A nanobody against a GNAT family acetyltransferase

An aspartate on a loop marks this site on a GNAT family N-acetyltransferase from the Parcubacteria group. Nearby lie a strand with backbone available for hydrogen bonding and a partly hydrophobic helix surface. Every structure and outcome here is computed, with no affinity measurement behind it.

Target: MEEKMTVQVSRFTTQTLRISSWREGCEVGHAYLYIMTNDLHDAPFGLVEDVFVEDQYRNQGVGHELMIKLMSLSKQAGVYKLIATSRDDGTRQSVHDWYERLGFKKYGVEFRIDIK

Starting nanobody: QVQLQESGGGSVQAGGSLKLSCAASGRGVGRYYMGWFRQAPGQDREFVATILFLPPGEYADSVKGRFTISRDNAKNTGYLQMNSLKPEDTAVYYCAAGRGANLPSPEAYDYWGQGTQVTVSS

In silico complex, binder last:
Amino acid sequence: MEEKMTVQVSRFTTQTLRISSWREGCEVGHAYLYIMTNDLHDAPFGLVEDVFVEDQYRNQGVGHELMIKLMSLSKQAGVYKLIATSRDDGTRQSVHDWYERLGFKKYGVEFRIDIK
Amino acid sequence: QVQLQESGGGSVQAGGSLKLSCAASGRGVGRYYMGWFRQAPGQDREFVATILFLPPGEYADSVKGRFTISRDNAKNTGYLQMNSLKPEDTAVYYCAAGRGANLPSPEAYDYWGQGTQVTVSS
Repeated sequence: MEEKMTVQVSRFTTQTLRISSWREGCEVGHAYLYIMTNDLHDAPFGLVEDVFVEDQYRNQGVGHELMIKLMSLSKQAGVYKLIATSRDDGTRQSVHDWYERLGFKKYGVEFRIDIK
Repeated sequence: QVQLQESGGGSVQAGGSLKLSCAASGRGVGRYYMGWFRQAPGQDREFVATILFLPPGEYADSVKGRFTISRDNAKNTGYLQMNSLKPEDTAVYYCAAGRGANLPSPEAYDYWGQGTQVTVSS
């Protein structure tokens, strides 16, 4: 009997949504929602990426509008958690405060490696 | 470990509507996407529609614009709203749940219901 130690890969399906806000026929902001699953959890989870608002529309509720819709979609999708990330380099305190007002908690740290 | 139970089938005249339901139960049902397939006598099982976790769904060309797939994740239930029914829609309709890649293919689905009959008369 020959024992063979191998690495195996299994694939799972995700759903990605782009949420956009519009004023006078122009897109003024967007956000991305990833709905991800694996076989260790009974429900999917969500990840927020690339929340963006055009400069001239900042402080007019566009970001809030995007995040309220994104959080509503996350609840509709049945996620058990929603993750948002933001740089922790001292330049993003207003974003971190905003996420906390939306109900997010600081939970962990992000590690990043750039792939060339 | 996922069980699927269809309901809502029946007989209608051409041009009518029906709404099928698929109740899902078991561990981890929320991590599966849902699909509908149908089979007429003497034919292969045919893809009808599929939905991931959120709309919109994807549809076979033969039903596009007439059928709408949806799901209520809080109730673990999928739905197929069938409007403008034609005699060609007569079949047993199967609910399916899966995690595979090629969503129109039956091989993408791990669990199947027992089917519900839809009969559309001229």

Numbering runs sequentially along each chain, without an antibody scheme. That aspartate, target D42, forms a salt bridge with the binder's R31 in CDR1. In CDR2, F53 and L54 hydrogen-bond through their backbone to target Q15. All replacements are in the binder, and each variant is compared with the baseline, the best design so far.

1. R27 and G28 graze target D42, while F53 rests on target I35, T37 and P44. Does the R27P, G28S, F53Y variant outperform the baseline? Prediction: no, it underperforms. S28 hydrogen-bonds to D42 and Y53 adds target A77, but P27 makes no steady contact and R31 loses its salt bridge, which may outweigh the gains.

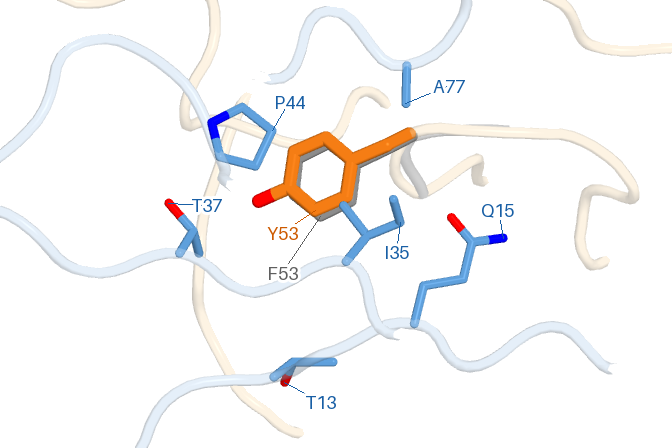
F53Y near target I35, T37, P44 and A77, with the old side chain gray, the new one orange and target residues blue. Each close-up shows one of several predicted models, with close polar atoms joined by dashes; the text follows the consensus of the predictions, so the two can differ.

2. G28 skims target D42, Y33 and L52 touch target T13, and L54 lies against target L17, L73, Q76 and A77. Do G28Q, Y33E, L52I and L54R make binding less effective? Prediction: yes, far less, with no reliable pose. Arginine's charge among leucines is one plausible cause.

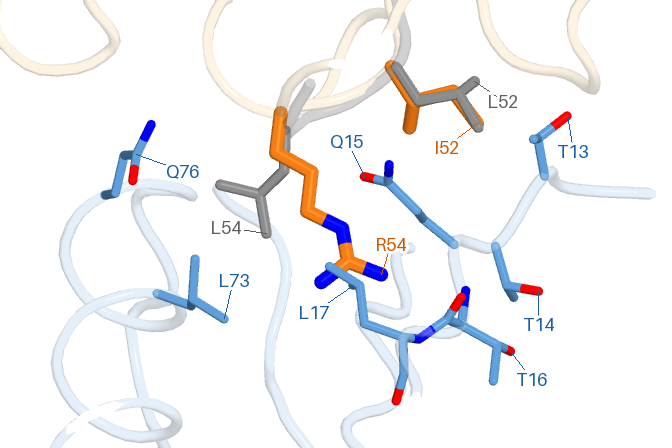
L54R and L52I laid onto the baseline's pose, near target T13, Q15, L17 and L73.

3. G28 and R31 face target D42, and L54 meets the helix. Can you tell me whether G28R, R31G, L54F binds less or more avidly? Prediction: less avidly. F54 adds target I35, but G31 holds D42 only through backbone, and R28 hardly reaches it. Binder G100 also loses its bond to target T13. The relocated arginine apparently cannot substitute.

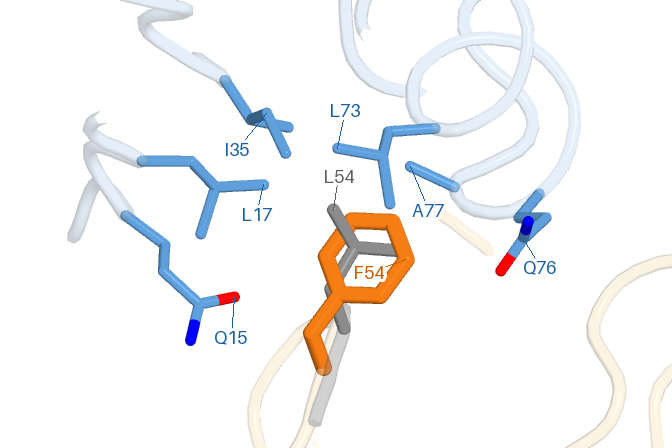
L54F among target L17, I35, L73 and A77.

4. R31 engages target D39, H41 and D42, Y33 touches target T13, and L54 covers target L17 and L73. Would R31A, Y33Q and L54I hurt binding? Prediction: no, likely no real effect. I54 preserves leucine's contacts, while A31 and Q33 make only glancing ones. New packing by F53 on target A77 and R99 on D39 may compensate.

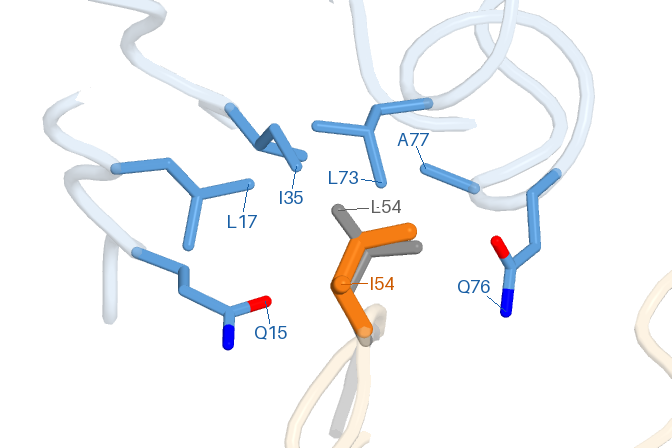
L54I beside target L17, L73, Q76 and A77.

5. G30 brushes target D42 to P44, F53 covers target I35, T37 and P44, and CDR3's R99 skims target F12. Is G30K, F53I, R99K predicted to be the better binder? Prediction: no, comparable. K30 packs on target A43 and K99 on F12. The smaller I53 trades T37 and P44 for target A77, and R31's salt bridge goes, so gains and losses seem to cancel.

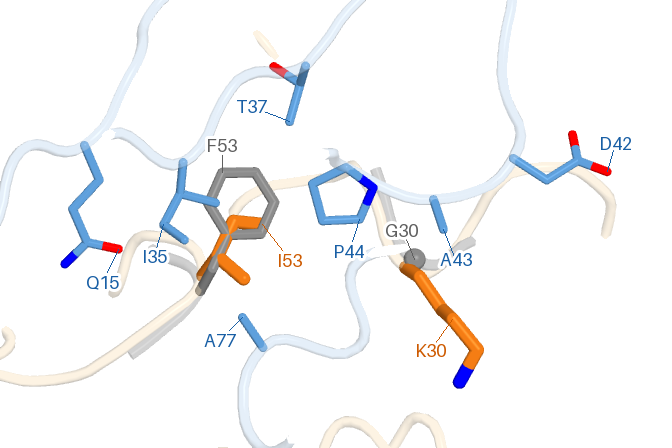
F53I and G30K near target I35, A43 and A77.

6. R31 pairs with target D42, and R99 lightly touches target F12. Does R31Q, R99Y outperform the baseline? Prediction: no, it underperforms. Q31 hydrogen-bonds to the backbone of target N38, H41 and A43, and Y99 packs on F12. Losing the charge may matter, but alanine was tolerated at 31, so the contacts leave this unresolved.

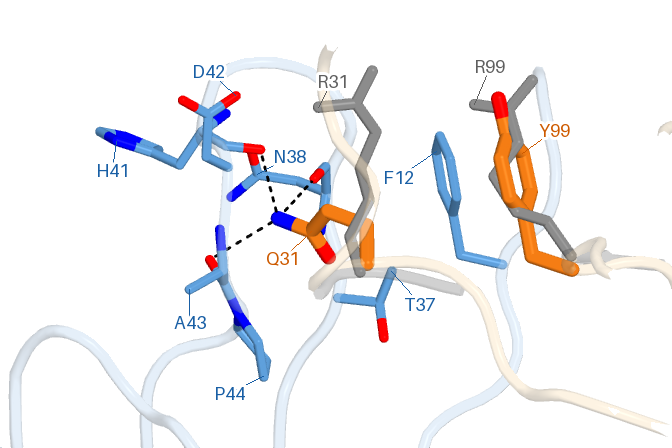
R31Q and R99Y near target F12, N38, H41 and A43.

7. G30 grazes target A43, L52 lies on target T13 and Q15, and F53 on target I35, T37 and P44. Do G30L, L52D and F53Y make binding less effective? Prediction: yes, much less, and no dependable pose emerges. Partly burying aspartate's charge against the strand could be costly, though it is not tested alone.

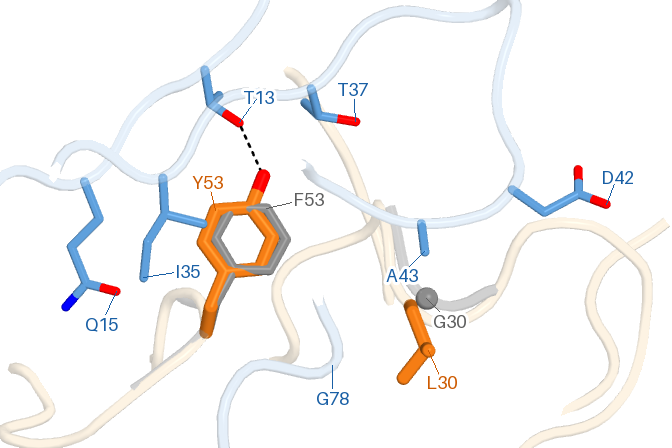
F53Y and G30L near target I35, T37 and A43.

8. R31 binds target H41 and D42, Y33 meets target T13, and F53 covers target I35. Does R31K, Y33R, F53Y bind less or more avidly? Prediction: about equally avidly. K31 keeps the H41 backbone bond without the salt bridge, R33 scarcely touches T13, and Y53 adds target A77. Similar chemistry at 31 and 53 may preserve the fit.

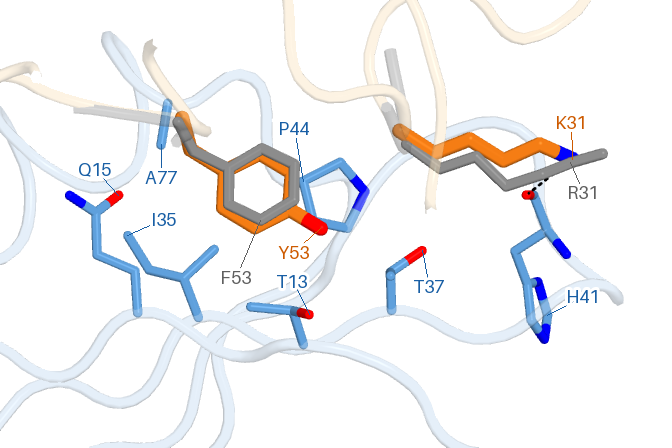
F53Y and R31K near target I35, H41 and A77.

9. E58 in CDR2 and P104, P106 and A108 in CDR3 make no steady target contact. Would E58I, P104R, P106L and A108D hurt binding? Prediction: no, likely no real effect. The new side chains also stay off the target, which probably explains the tolerance.

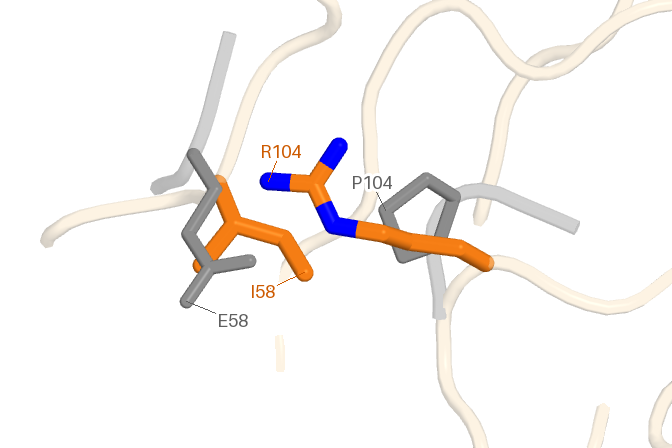
E58I and P104R, with no target residue close enough to draw.

10. G28 and G30 skim target D42, R31 pairs with it, and P55 brushes target Q15 and Q76. Is G28D, G30K, R31Y, P55T predicted to be the better binder? Prediction: no, far worse, without a credible pose. Adding an acid while removing arginine may leave CDR1 repelling the acidic loop.

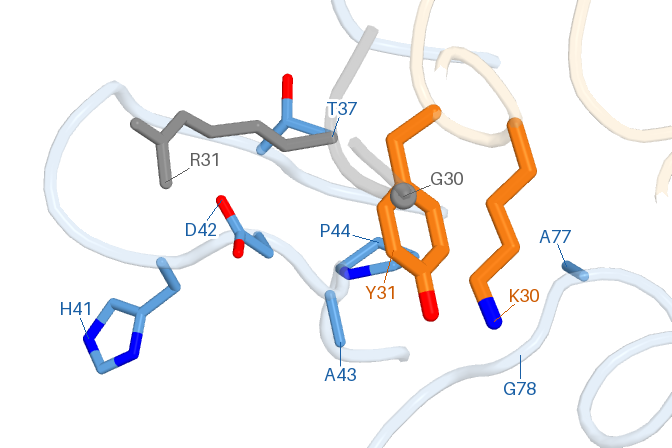
R31Y and G30K near target H41, D42 and A43.

11. F53 sits on target I35, T37 and P44, while R99 only grazes target R11 to T13 and D39. Does F53W, R99I outperform the baseline? Prediction: yes, it outperforms. W53 extends to pack on target Q15 and A77. I99 packs on target F12, T37, N38 and D39 and pairs backbones with T13. The broad ring and branched side chain probably fill space better, though neither is isolated. Both enter the baseline.

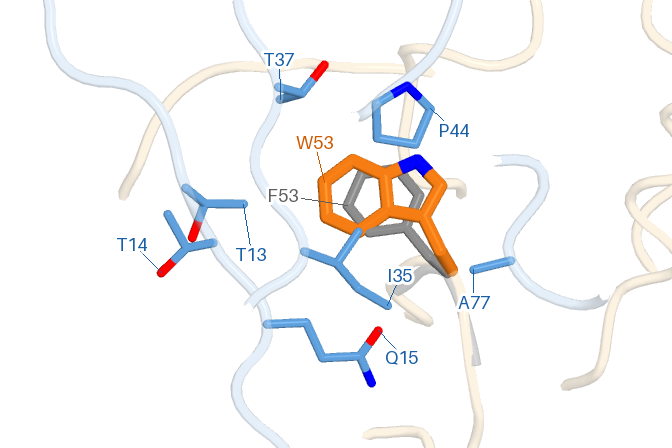
F53W among target Q15, I35, T37, P44 and A77.

12. G30 skims target A43, L52 rests on target T13 and Q15, and L54 spans target L17, I35 and the helix. Do G30L, L52Q and L54I make binding less effective? Prediction: no, more effective. L30 packs on A43, Q52 hydrogen-bonds to T13 and the target's T14 backbone, and I54 gives up only I35. Binder R27 gains a salt bridge to target D42. A neutral amide plausibly suits this polar strand. All three are carried forward.

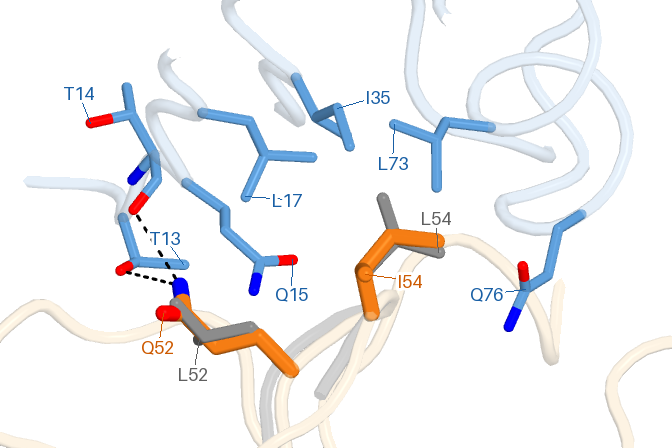
L54I and L52Q near target T13, T14, Q15 and L17.

13. L30 touches target A43, I99 packs on target F12, T37 and N38, and P55 and G100 graze target Q76 and T13 respectively. Does L30W, P55H, I99Y, G100E bind less or more avidly? Prediction: far less avidly, with no trustworthy pose. Every replacement adds bulk, so crowding is a reasonable guess.

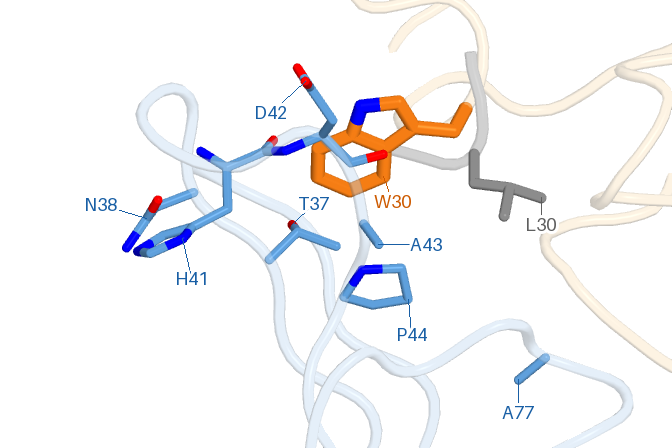
L30W near target D42, A43 and P44.

14. V29 just brushes target D42, while E58, P104 and A108 stand clear. Would V29A, E58I, P104R and A108D hurt binding? Prediction: no, they should actually help. Their own contacts are unchanged, though L30 gains target P44. Alanine might let CDR1 settle, but the contacts explain little. All four join the baseline.

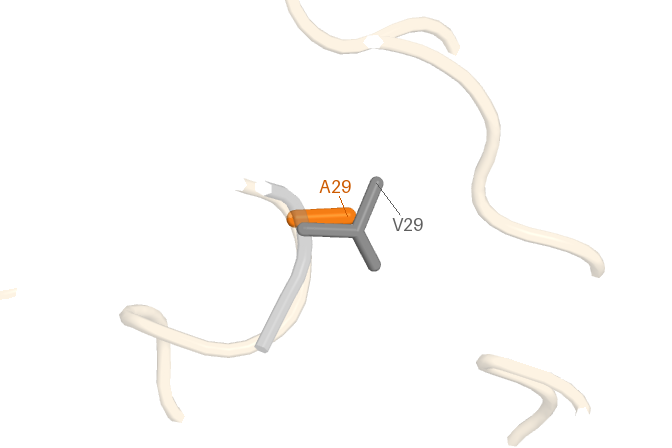
V29A, with no target residue near enough to draw.

15. R27 and R31 form salt bridges with target D42, L30 covers target A43, P44 and G78, and Y33 meets target T13. Is R27H, L30I, R31Y, Y33W predicted to be the better binder? Prediction: no, far worse. W33 hydrogen-bonds to T13, but I30 shifts to D42 and Y31 packs only on target T37. Both salt bridges vanish, as does much of I99's contact, probably loosening both loops.

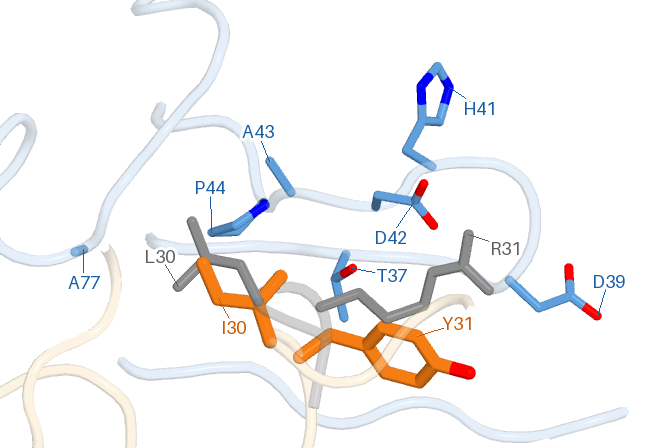
R31Y and L30I near target T37, D42 and A43.

16. R31 grips the target's D42 loop, and W53 spans target T13, Q15, I35, T37, P44 and A77. Does R31H, W53V outperform the baseline? Prediction: no, it underperforms badly, and no convincing pose remains. Histidine lacks arginine's reach and dependable charge, and valine probably leaves a gap.

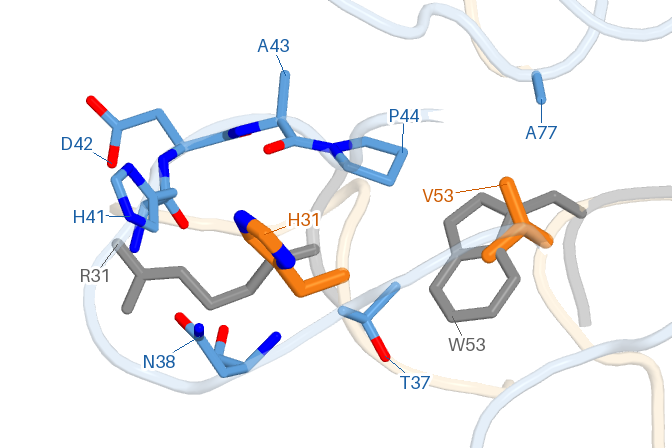
R31H and W53V near target T37, D42, P44 and A77.

17. R27 pairs with target D42, L30 covers target A43, P44 and G78, and G100 skims target R11 to T13. Do R27S, L30W and G100Y make binding less effective? Prediction: yes, far less. W30 trades P44 for target A77, and Y100 packs on target F12, but S27 hardly touches D42. The lost salt bridge or added bulk could be responsible.

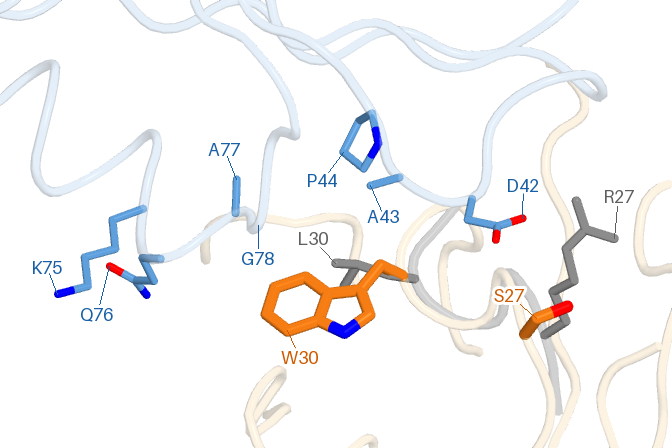
L30W and R27S near target D42, A43, A77 and G78.

18. I54 packs on target L17, L73, Q76 and A77, and L103 grazes target T13. Does I54T, L103Y bind less or more avidly? Prediction: far less avidly. Y103 still only grazes T13. T54 adds a hydrogen bond to target Q15 but keeps only A77 of its packing partners, suggesting that a polar bond cannot replace this hydrophobic cover.

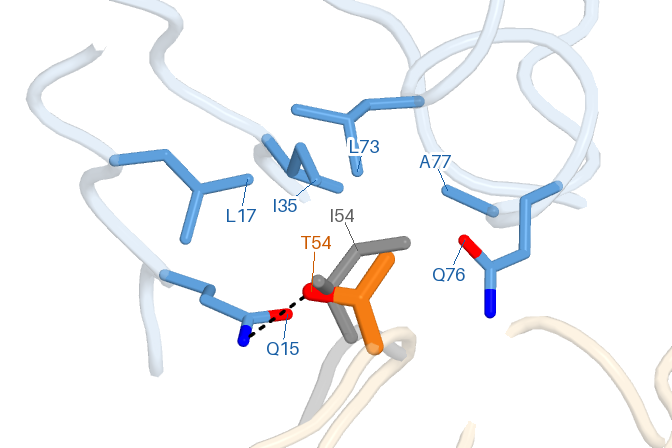
I54T beside target Q15, L17, L73 and A77.

19. Y33 lies on target T13, and A101 brushes target R11 to T13. Would Y33M and A101S hurt binding? Prediction: yes, they should hurt. M33 still packs on T13 and S101 skims it, but Q52 loses its T13 bond and R31 its backbone bonds to target T37 and D42. Tyrosine may brace these neighbours in this baseline.

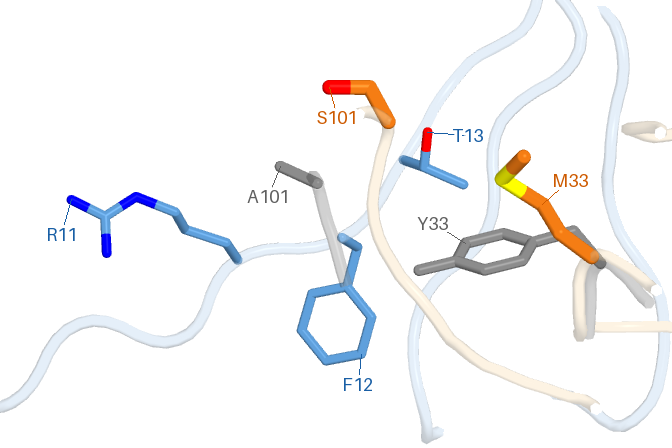
A101S and Y33M near target R11, F12 and T13.

The best design is variant 14, predicted to bind far better than the start. It carries V29A, G30L, L52Q, F53W, L54I, E58I, R99I, P104R and A108D.

Final nanobody: QVQLQESGGGSVQAGGSLKLSCAASGRGALRYYMGWFRQAPGQDREFVATIQWIPPGIYADSVKGRFTISRDNAKNTGYLQMNSLKPEDTAVYYCAAGIGANLRSPEDYDYWGQGTQVTVSS

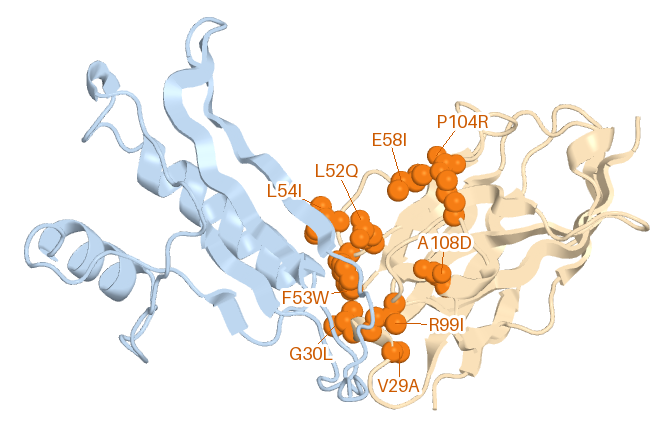
The final complex, target pale blue and binder pale orange, with changed side chains as orange spheres.

What does this target want? The predictions favor a hydrophobic centre: tryptophan at binder position 53 over target I35, T37 and P44, and isoleucine or leucine at 54 against target L17 and L73, both with backbone bonds to target Q15. They favor leucine at 30 and isoleucine at 99 on either side, glutamine at 52 and tyrosine at 33 along target T13, and arginines at 27 and 31 facing target D42, although earlier designs tolerate alanine or lysine at 31.

They disfavor variants with charged or polar residues at 54, aspartate at 52, tryptophan at 30, aromatic rings at 31 or large residues at 100. Because replacements come in groups, each of these preferences remains an inference.